# Redesigning a minibinder against an Acidithrix cupin domain protein

The target is a cupin domain protein from Acidithrix.

Target sequence: MKIVELGETFPIRPERYSGDVAIQALRVSPNPADGDILHVQYEPNCVTNWHRHPGGQFIYILSESAIIGVEGEEPTHVKKGSLVVVTPGERHWHGATVNDPAEILTFTFGITKWEDASITK

Starting binder: NKEENYKEMKKLKARYIYNGDGDDEEIIKLYQEYVESYENGDDFEKIDKLYKKLKKLLEEALEQ

In silico complex, binder last:
Amino acid sequence: MKIVELGETFPIRPERYSGDVAIQALRVSPNPADGDILHVQYEPNCVTNWHRHPGGQFIYILSESAIIGVEGEEPTHVKKGSLVVVTPGERHWHGATVNDPAEILTFTFGITKWEDASITK
Amino acid sequence: NKEENYKEMKKLKARYIYNGDGDDEEIIKLYQEYVESYENGDDFEKIDKLYKKLKKLLEEALEQ
Repeated sequence: MKIVELGETFPIRPERYSGDVAIQALRVSPNPADGDILHVQYEPNCVTNWHRHPGGQFIYILSESAIIGVEGEEPTHVKKGSLVVVTPGERHWHGATVNDPAEILTFTFGITKWEDASITK
Repeated sequence: NKEENYKEMKKLKARYIYNGDGDDEEIIKLYQEYVESYENGDDFEKIDKLYKKLKKLLEEALEQ
């Protein structure tokens, strides 16, 4: 058994986000099939650019609210205790609503493939 | 020492998870080999060779 505490935040690539985000790794796996676990905190109105996960992703919502977008659909507001299932290769984005911060756990399979495209451009 | 290198490699891999851009088959395979070699207690020369190669690949990936 291993207990992992939240560690230091790592530098991010700010061009991939519309605002401030803090990310800590809780699990770094040698096998992509076993997944990586990140703790992510978004400041209000901060969202990611469009991106994809080669093996998909699970997103568990820790904050009262968060917002998720999938290509071709209207953005979805999600609340504490929701589990979001992103299928392999599905183009999506996520983050905080305009007025509230967001906090999530992600279970990500493979290294994220990012676009330069923000959700508004 | 190999313990410090292992801690640094885990941090570097975590940065690759955050700041990389898509899967790299060579990095994936080499990281698995490095971790396995370290945990099995292989020769320092083998572990160090894997560490140096893997560090170079990860640093190159993170510069882009």

All structures and binding effects described here are computed predictions, not laboratory measurements.

## The end of the first helix and the loop beyond

What happens when the binder changes from I to R at position 17 and G to D at position 20? I17 rests against the target's V28, D36 and I111, while G20 hydrogen bonds through its backbone to target R16. Computed binding goes up, and this mutant becomes the incumbent, the design to beat. R17 forms a salt bridge with target D36 and hydrogen bonds to the backbone of S29 and P30, and D20 pairs with target R13. The pose shifts too, bringing binder Y18 onto D36. Charge matching probably helps, though neither substitution can be credited alone.

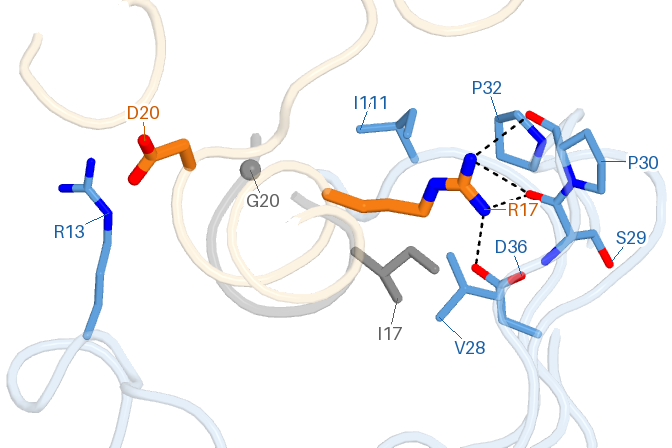
I to R at 17 and G to D at 20 near target R13, S29, P30 and D36, with old side chains gray, new ones orange and target residues blue. Throughout, dashed lines are the polar contacts of just the one model drawn; the text goes by what most predictions agree on, which may be fewer bonds.

Does R to K at position 17 make a difference? Besides its salt bridge and hydrogen bonds, R17 lies against target P32 and I111. The substitution lowers computed binding. K17 still pairs with D36 but makes none of the other contacts, suggesting that arginine's broad, branched tip offers more than charge.

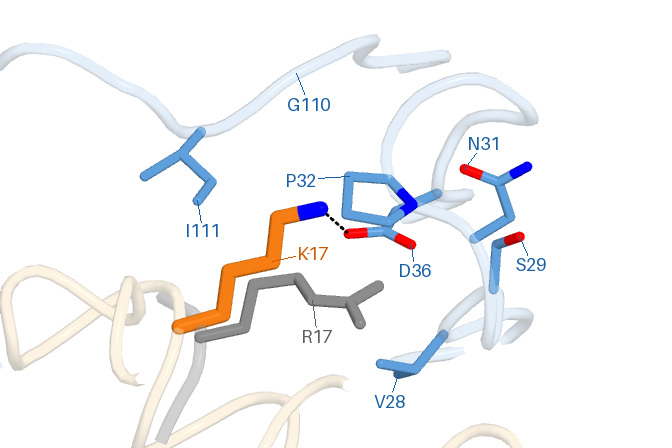
R to K at 17, with target S29, P32, D36 and I111.

How does N to E at position 19 fare? N19 touches target I12 and hydrogen bonds with R13 and R16. Computed binding goes down, even though E19 adds a salt bridge to target R16 and a hydrogen bond to target Y17. Binder R17 loses its hold on P30 and I111, so the longer side chain may gain its contacts at a neighbor's expense.

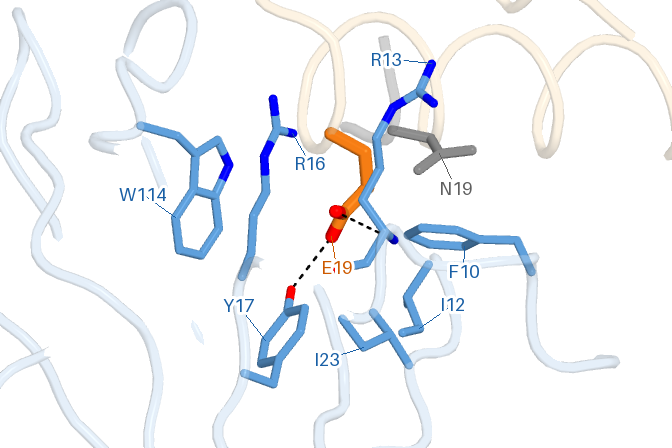
N to E at 19, with target I12, R13, R16 and Y17.

What about K to E at position 13, R to Y at 17 and Y to W at 18 together? Binder K13 touches target V28, R17 pairs with D36, and Y18 lies against F10 and L38 while hydrogen bonding to D36. Computed binding falls steeply, and no reliable pose emerges. Removing both of D36's polar partners could be responsible, but the three substitutions cannot be separated.

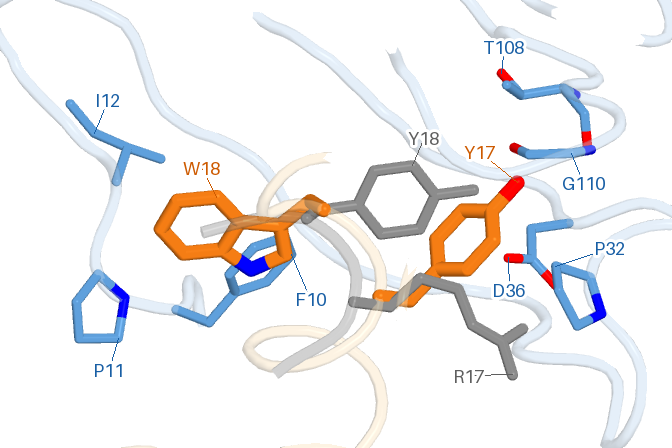
R to Y at 17 and Y to W at 18, overlaid on the incumbent's pose near target F10, P32 and D36.

What does D to P at position 23 do? D23, in the loop after the binder's first helix, touches target I111. A large drop in computed binding follows, with no dependable pose. Proline restricts the backbone and lacks an amide hydrogen, so it may distort the loop.

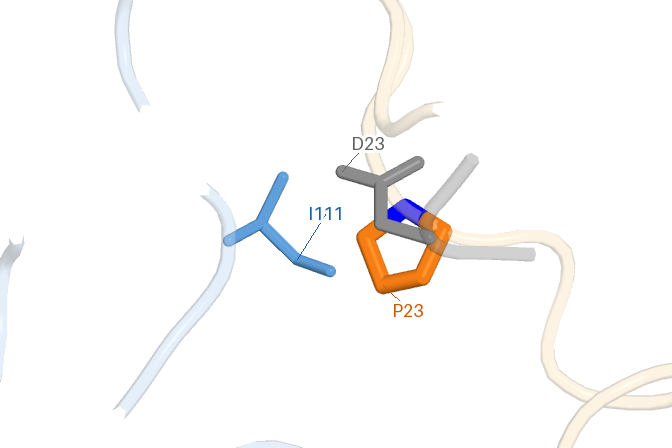
D to P at 23, overlaid on the incumbent's pose beside target I111.

## The second helix

What comes of Y to R at position 31? Y31 covers target V28 and P30 and hydrogen bonds to the V28 backbone. Computed binding goes down sharply, and the model cannot place the binder with confidence. A flat aromatic ring plausibly suits this nonpolar patch better than a flexible, charged chain.

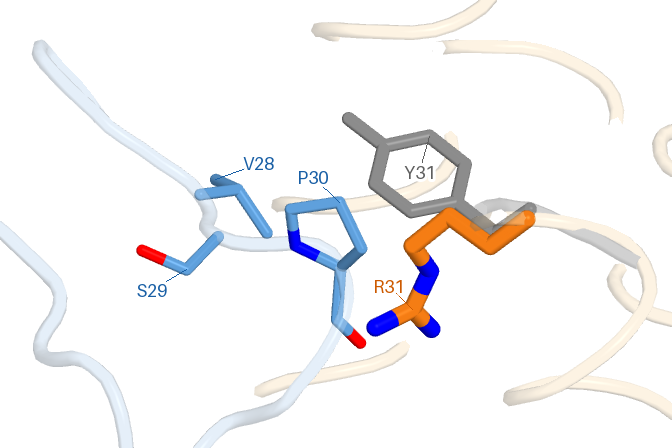
Y to R at 31, overlaid on the incumbent's pose near target V28, S29 and P30.

## Along the first helix

How does Y to L at position 18 compare? Y18 combines packing against target F10 and L38 with a hydrogen bond to D36. Here computed binding declines. L18 preserves the nonpolar contacts but no longer reaches D36, which suggests that tyrosine's length and hydroxyl both count.

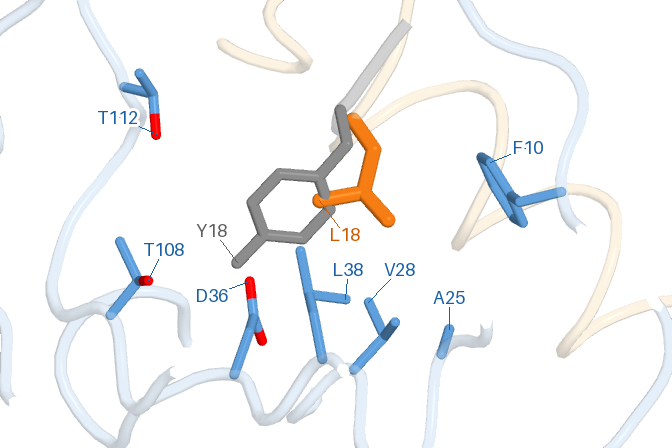
Y to L at 18, with target F10, D36 and L38.

And N to T at position 19? N19 sits against target I12 and bonds to the backbone of R13. Computed binding goes down, and the pose is too uncertain to read contacts from. Threonine branches close to the backbone and may fit this end of the helix poorly.

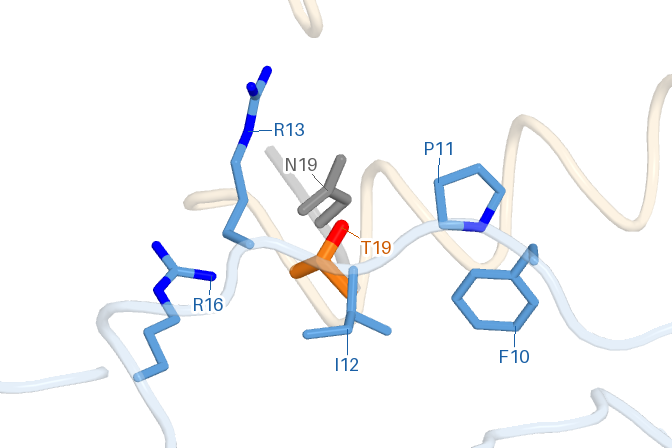
N to T at 19, with target P11, I12, R13 and R16.

What is the effect of K to M at position 10? Binder K10 touches only target V28. Computed binding rises, making this mutant the incumbent. M10 spreads across target A25, L26 and V28, and binder N19 trades its bond to the R13 backbone for one to P11. An uncharged, flexible side chain probably settles onto these nonpolar residues more easily than lysine.

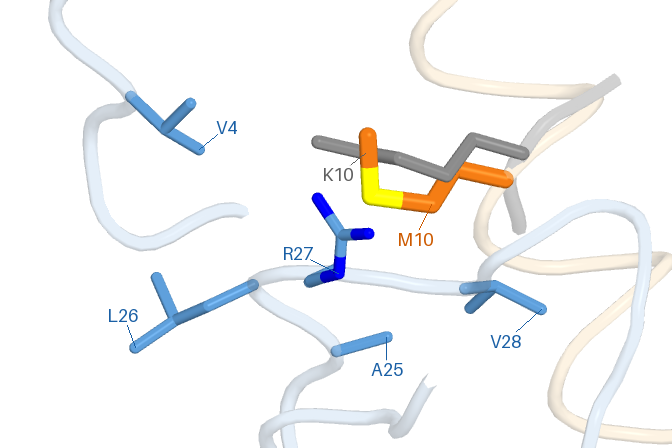
K to M at 10, with target A25, L26 and V28.

Does K to R at position 11 matter? Binder K11 lies against target E8 and forms a salt bridge with it. Up goes computed binding, and the substitution is carried forward. R11 still touches E8, but the salt bridge is absent and nothing new appears, so the contacts leave the gain unexplained.

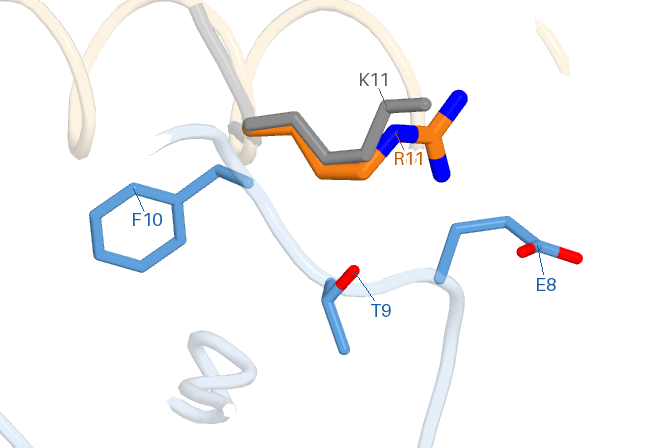
K to R at 11, with target E8, T9 and F10.

What follows from R to Y at position 15, Y to H at 18 and N to V at 19? Binder R15 touches target P11, Y18 spans F10, D36 and L38, and N19 hydrogen bonds to the P11 backbone. Computed binding drops heavily. Y15 adds contact with F10, while H18 leaves F10, keeps a bond to D36 and reaches T108 and T112. V19 cannot make the side-chain bond to P11. That may contribute, but this mutant isolates no single cause.

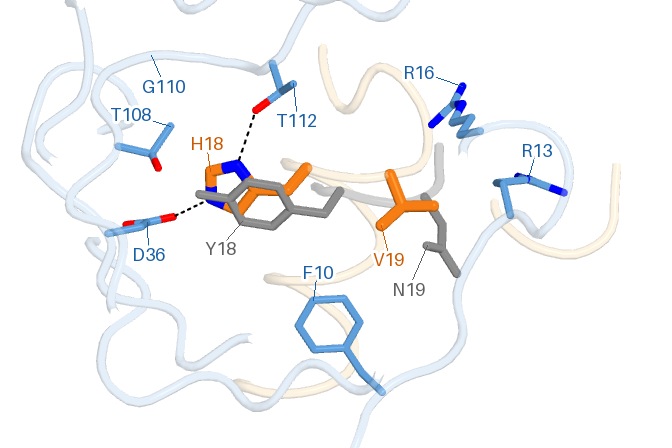
Y to H at 18 and N to V at 19, with target F10, R13, D36 and T112.

## The connecting loop and the neighboring helices

What happens with D to G at position 21, I to L at 28 and Q to A at 32? Binder D21 forms a salt bridge with target R16, I28 grazes P30 and P32, and Q32 rests on P30. Computed binding goes up, and the incumbent takes all three substitutions. The new residues only brush the target, G21 at I111 and the others at the same prolines. Binder R17 now touches V28, and V35 touches P30. Smaller side chains may let the helices seat better, though the credit cannot be divided.

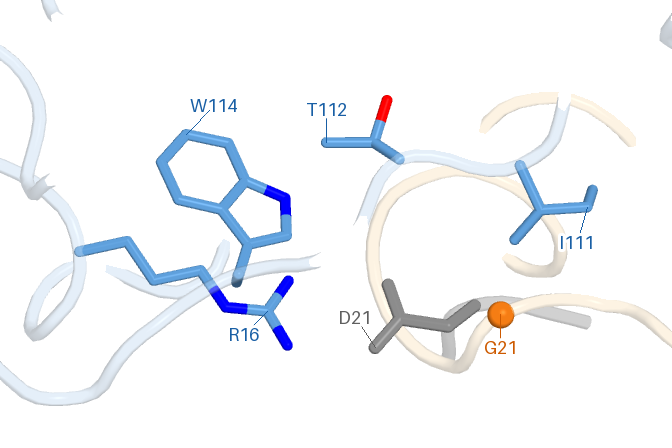
D to G at 21, with target R16, I111 and T112.

What does N to V at position 19 do by itself? N19 bonds to the target's P11 backbone and touches I12 and R13. The loss in computed binding is large. V19 keeps the main-chain bonds to R13 and R16 and meets F10, but gives up P11 and I12. Nonpolar contact apparently cannot replace the amide's fit against this target loop.

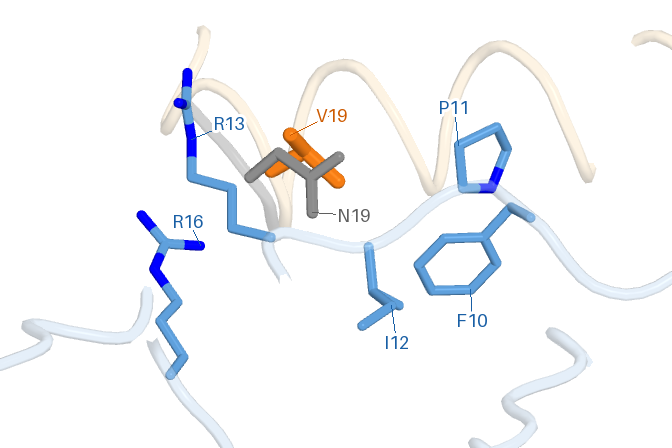
N to V at 19, with target F10, P11, I12 and R13.

How do R to T at position 11, A to D at 14 and G to F at 21 fare together? Binder R11 touches target E8, A14 sits against F10, and G21 skims I111. Computed binding plunges, leaving no trustworthy pose. A charge pressed against F10 or a bulky ring in the binder's loop could each be disruptive, but neither is tested alone.

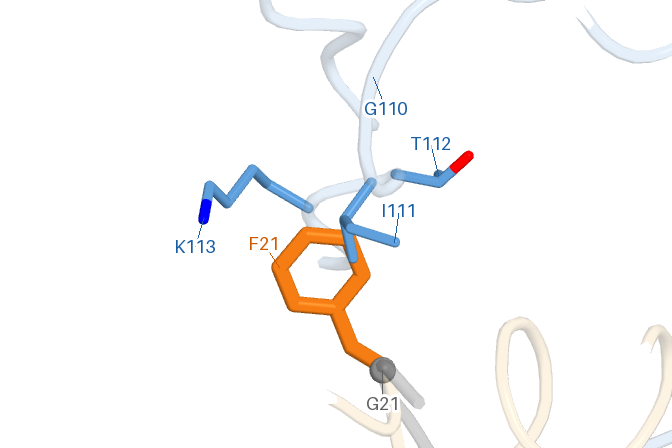
G to F at 21, overlaid on the incumbent's pose near target G110, I111 and T112.

What about N to Y at position 19? N19 nestles against target I12 and R13, with its side chain bonded to the P11 backbone. Computed binding goes down a long way. Y19 retains the packing and main-chain bonds but loses the bond to P11. With glutamate, threonine and valine also scoring below asparagine, the site seems to need both its size and its amide.

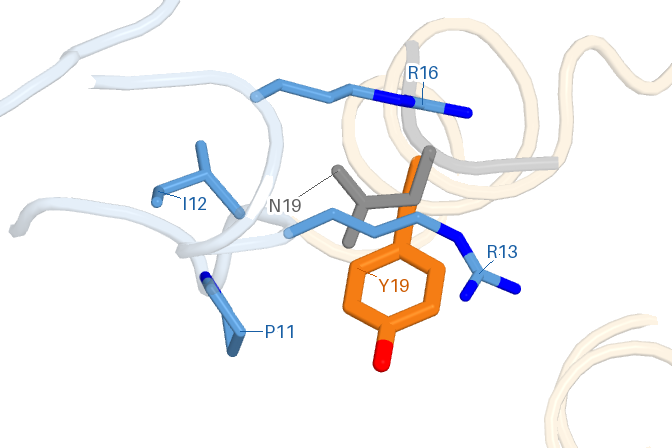
N to Y at 19, with target P11, I12, R13 and R16.

What does R to L at position 17 change? R17 touches target V28, P32 and I111, bonds to the S29 backbone and pairs with D36. The mutant shows a steep fall in computed binding. L17 keeps only P32 and I111, and binder Y18 also loses D36. As with lysine, supplying just part of arginine's chemistry appears insufficient.

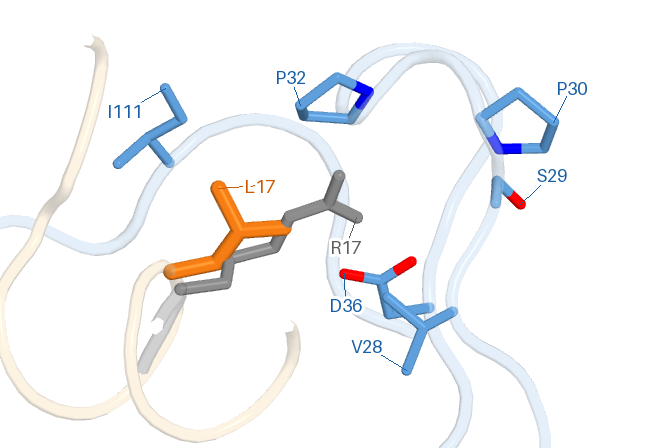
R to L at 17, with target S29, P32, D36 and I111.

Does A to L at position 32 have an effect? Binder A32 makes only glancing contact with target P30. Computed binding holds about level, so the incumbent stays. L32 lies more fully against P30, but extra contact here seems to add little.

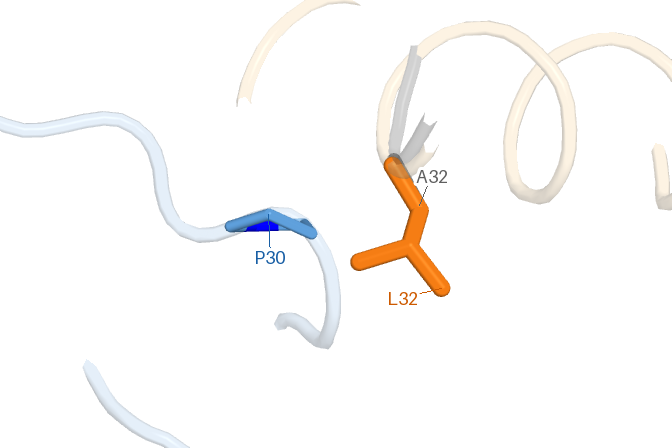
A to L at 32, beside target P30.

## The contacts around target F10 and R13

What results from Y to H at position 18 with E to K at 25? Y18 touches target F10 and L38 and bonds to D36, whereas binder E25 has no lasting target contact. Computed binding goes down. H18 keeps F10 and L38 but abandons D36, bonding instead with target Y17 and W114, and K25 stays clear of the target. Losing D36 would echo the leucine mutant, although the charge reversal may also matter.

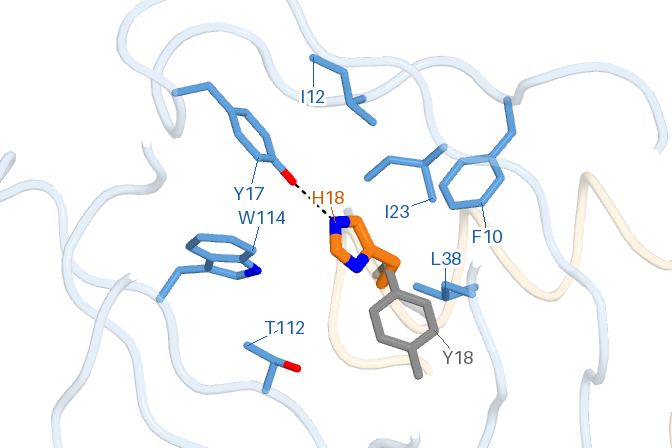
Y to H at 18, with target F10, Y17, L38 and W114.

How do R to Y at position 15, N to E at 19 and L to I at 62 compare with the incumbent? Binder R15 touches target P11, N19 bonds to that residue's backbone, and L62, in the third helix, makes no consistent contact. The combination brings computed binding down. Y15 extends to target I12 and R13, E19 bonds to target Y17 and the R13 backbone instead of P11, and I62 grazes R13. Binder Y18 loses F10. Glutamate is a plausible culprit, since it also lowers computed binding alone.

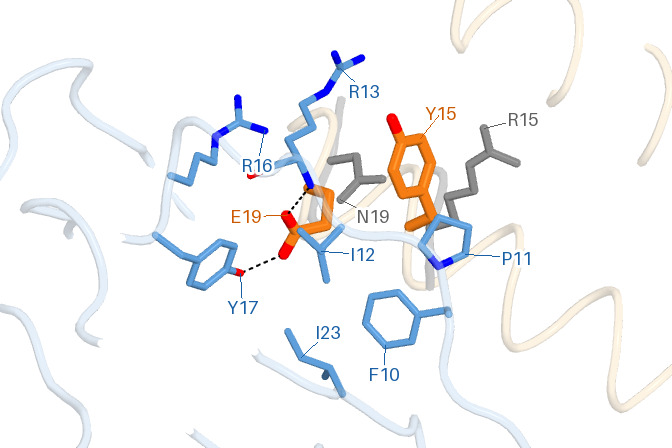
R to Y at 15 and N to E at 19, with target P11, I12, R13 and Y17.

## What the target asks of a binder

The best design is the incumbent carrying M10, R11, R17, D20, G21, L28 and A32. Its computed binding is far above the starting binder's, and its interface is predicted with confidence.

Final binder: NKEENYKEMMRLKARYRYNDGGDDEEILKLYAEYVESYENGDDFEKIDKLYKKLKKLLEEALEQ

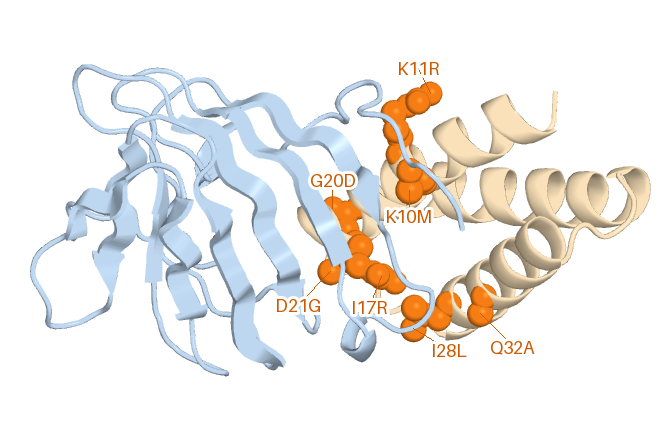
The final complex, with the target pale blue, the binder pale orange and side chains that differ from the start as orange spheres.

The predictions favor an interface centered on binder positions 17 to 19: arginine to pair with target D36 and bond to the nearby backbone, tyrosine to cover F10 and L38 while also bonding to D36, and asparagine to fit the loop from P11 to R13. Around this core they favor methionine at 10 against target A25, L26 and V28, arginine at 11 beside E8, and tyrosine at 31 over V28 and P30. Aspartate at 20, facing target R13, and glycine at 21 are supported only as parts of combined substitutions. Position 32 accepts alanine or leucine.

The predictions argue against proline at 23, arginine at 31, and replacements at 17 to 19 that keep only the charge or only the packing. They also give little reason to chase extra salt bridges, especially where these disturb the core.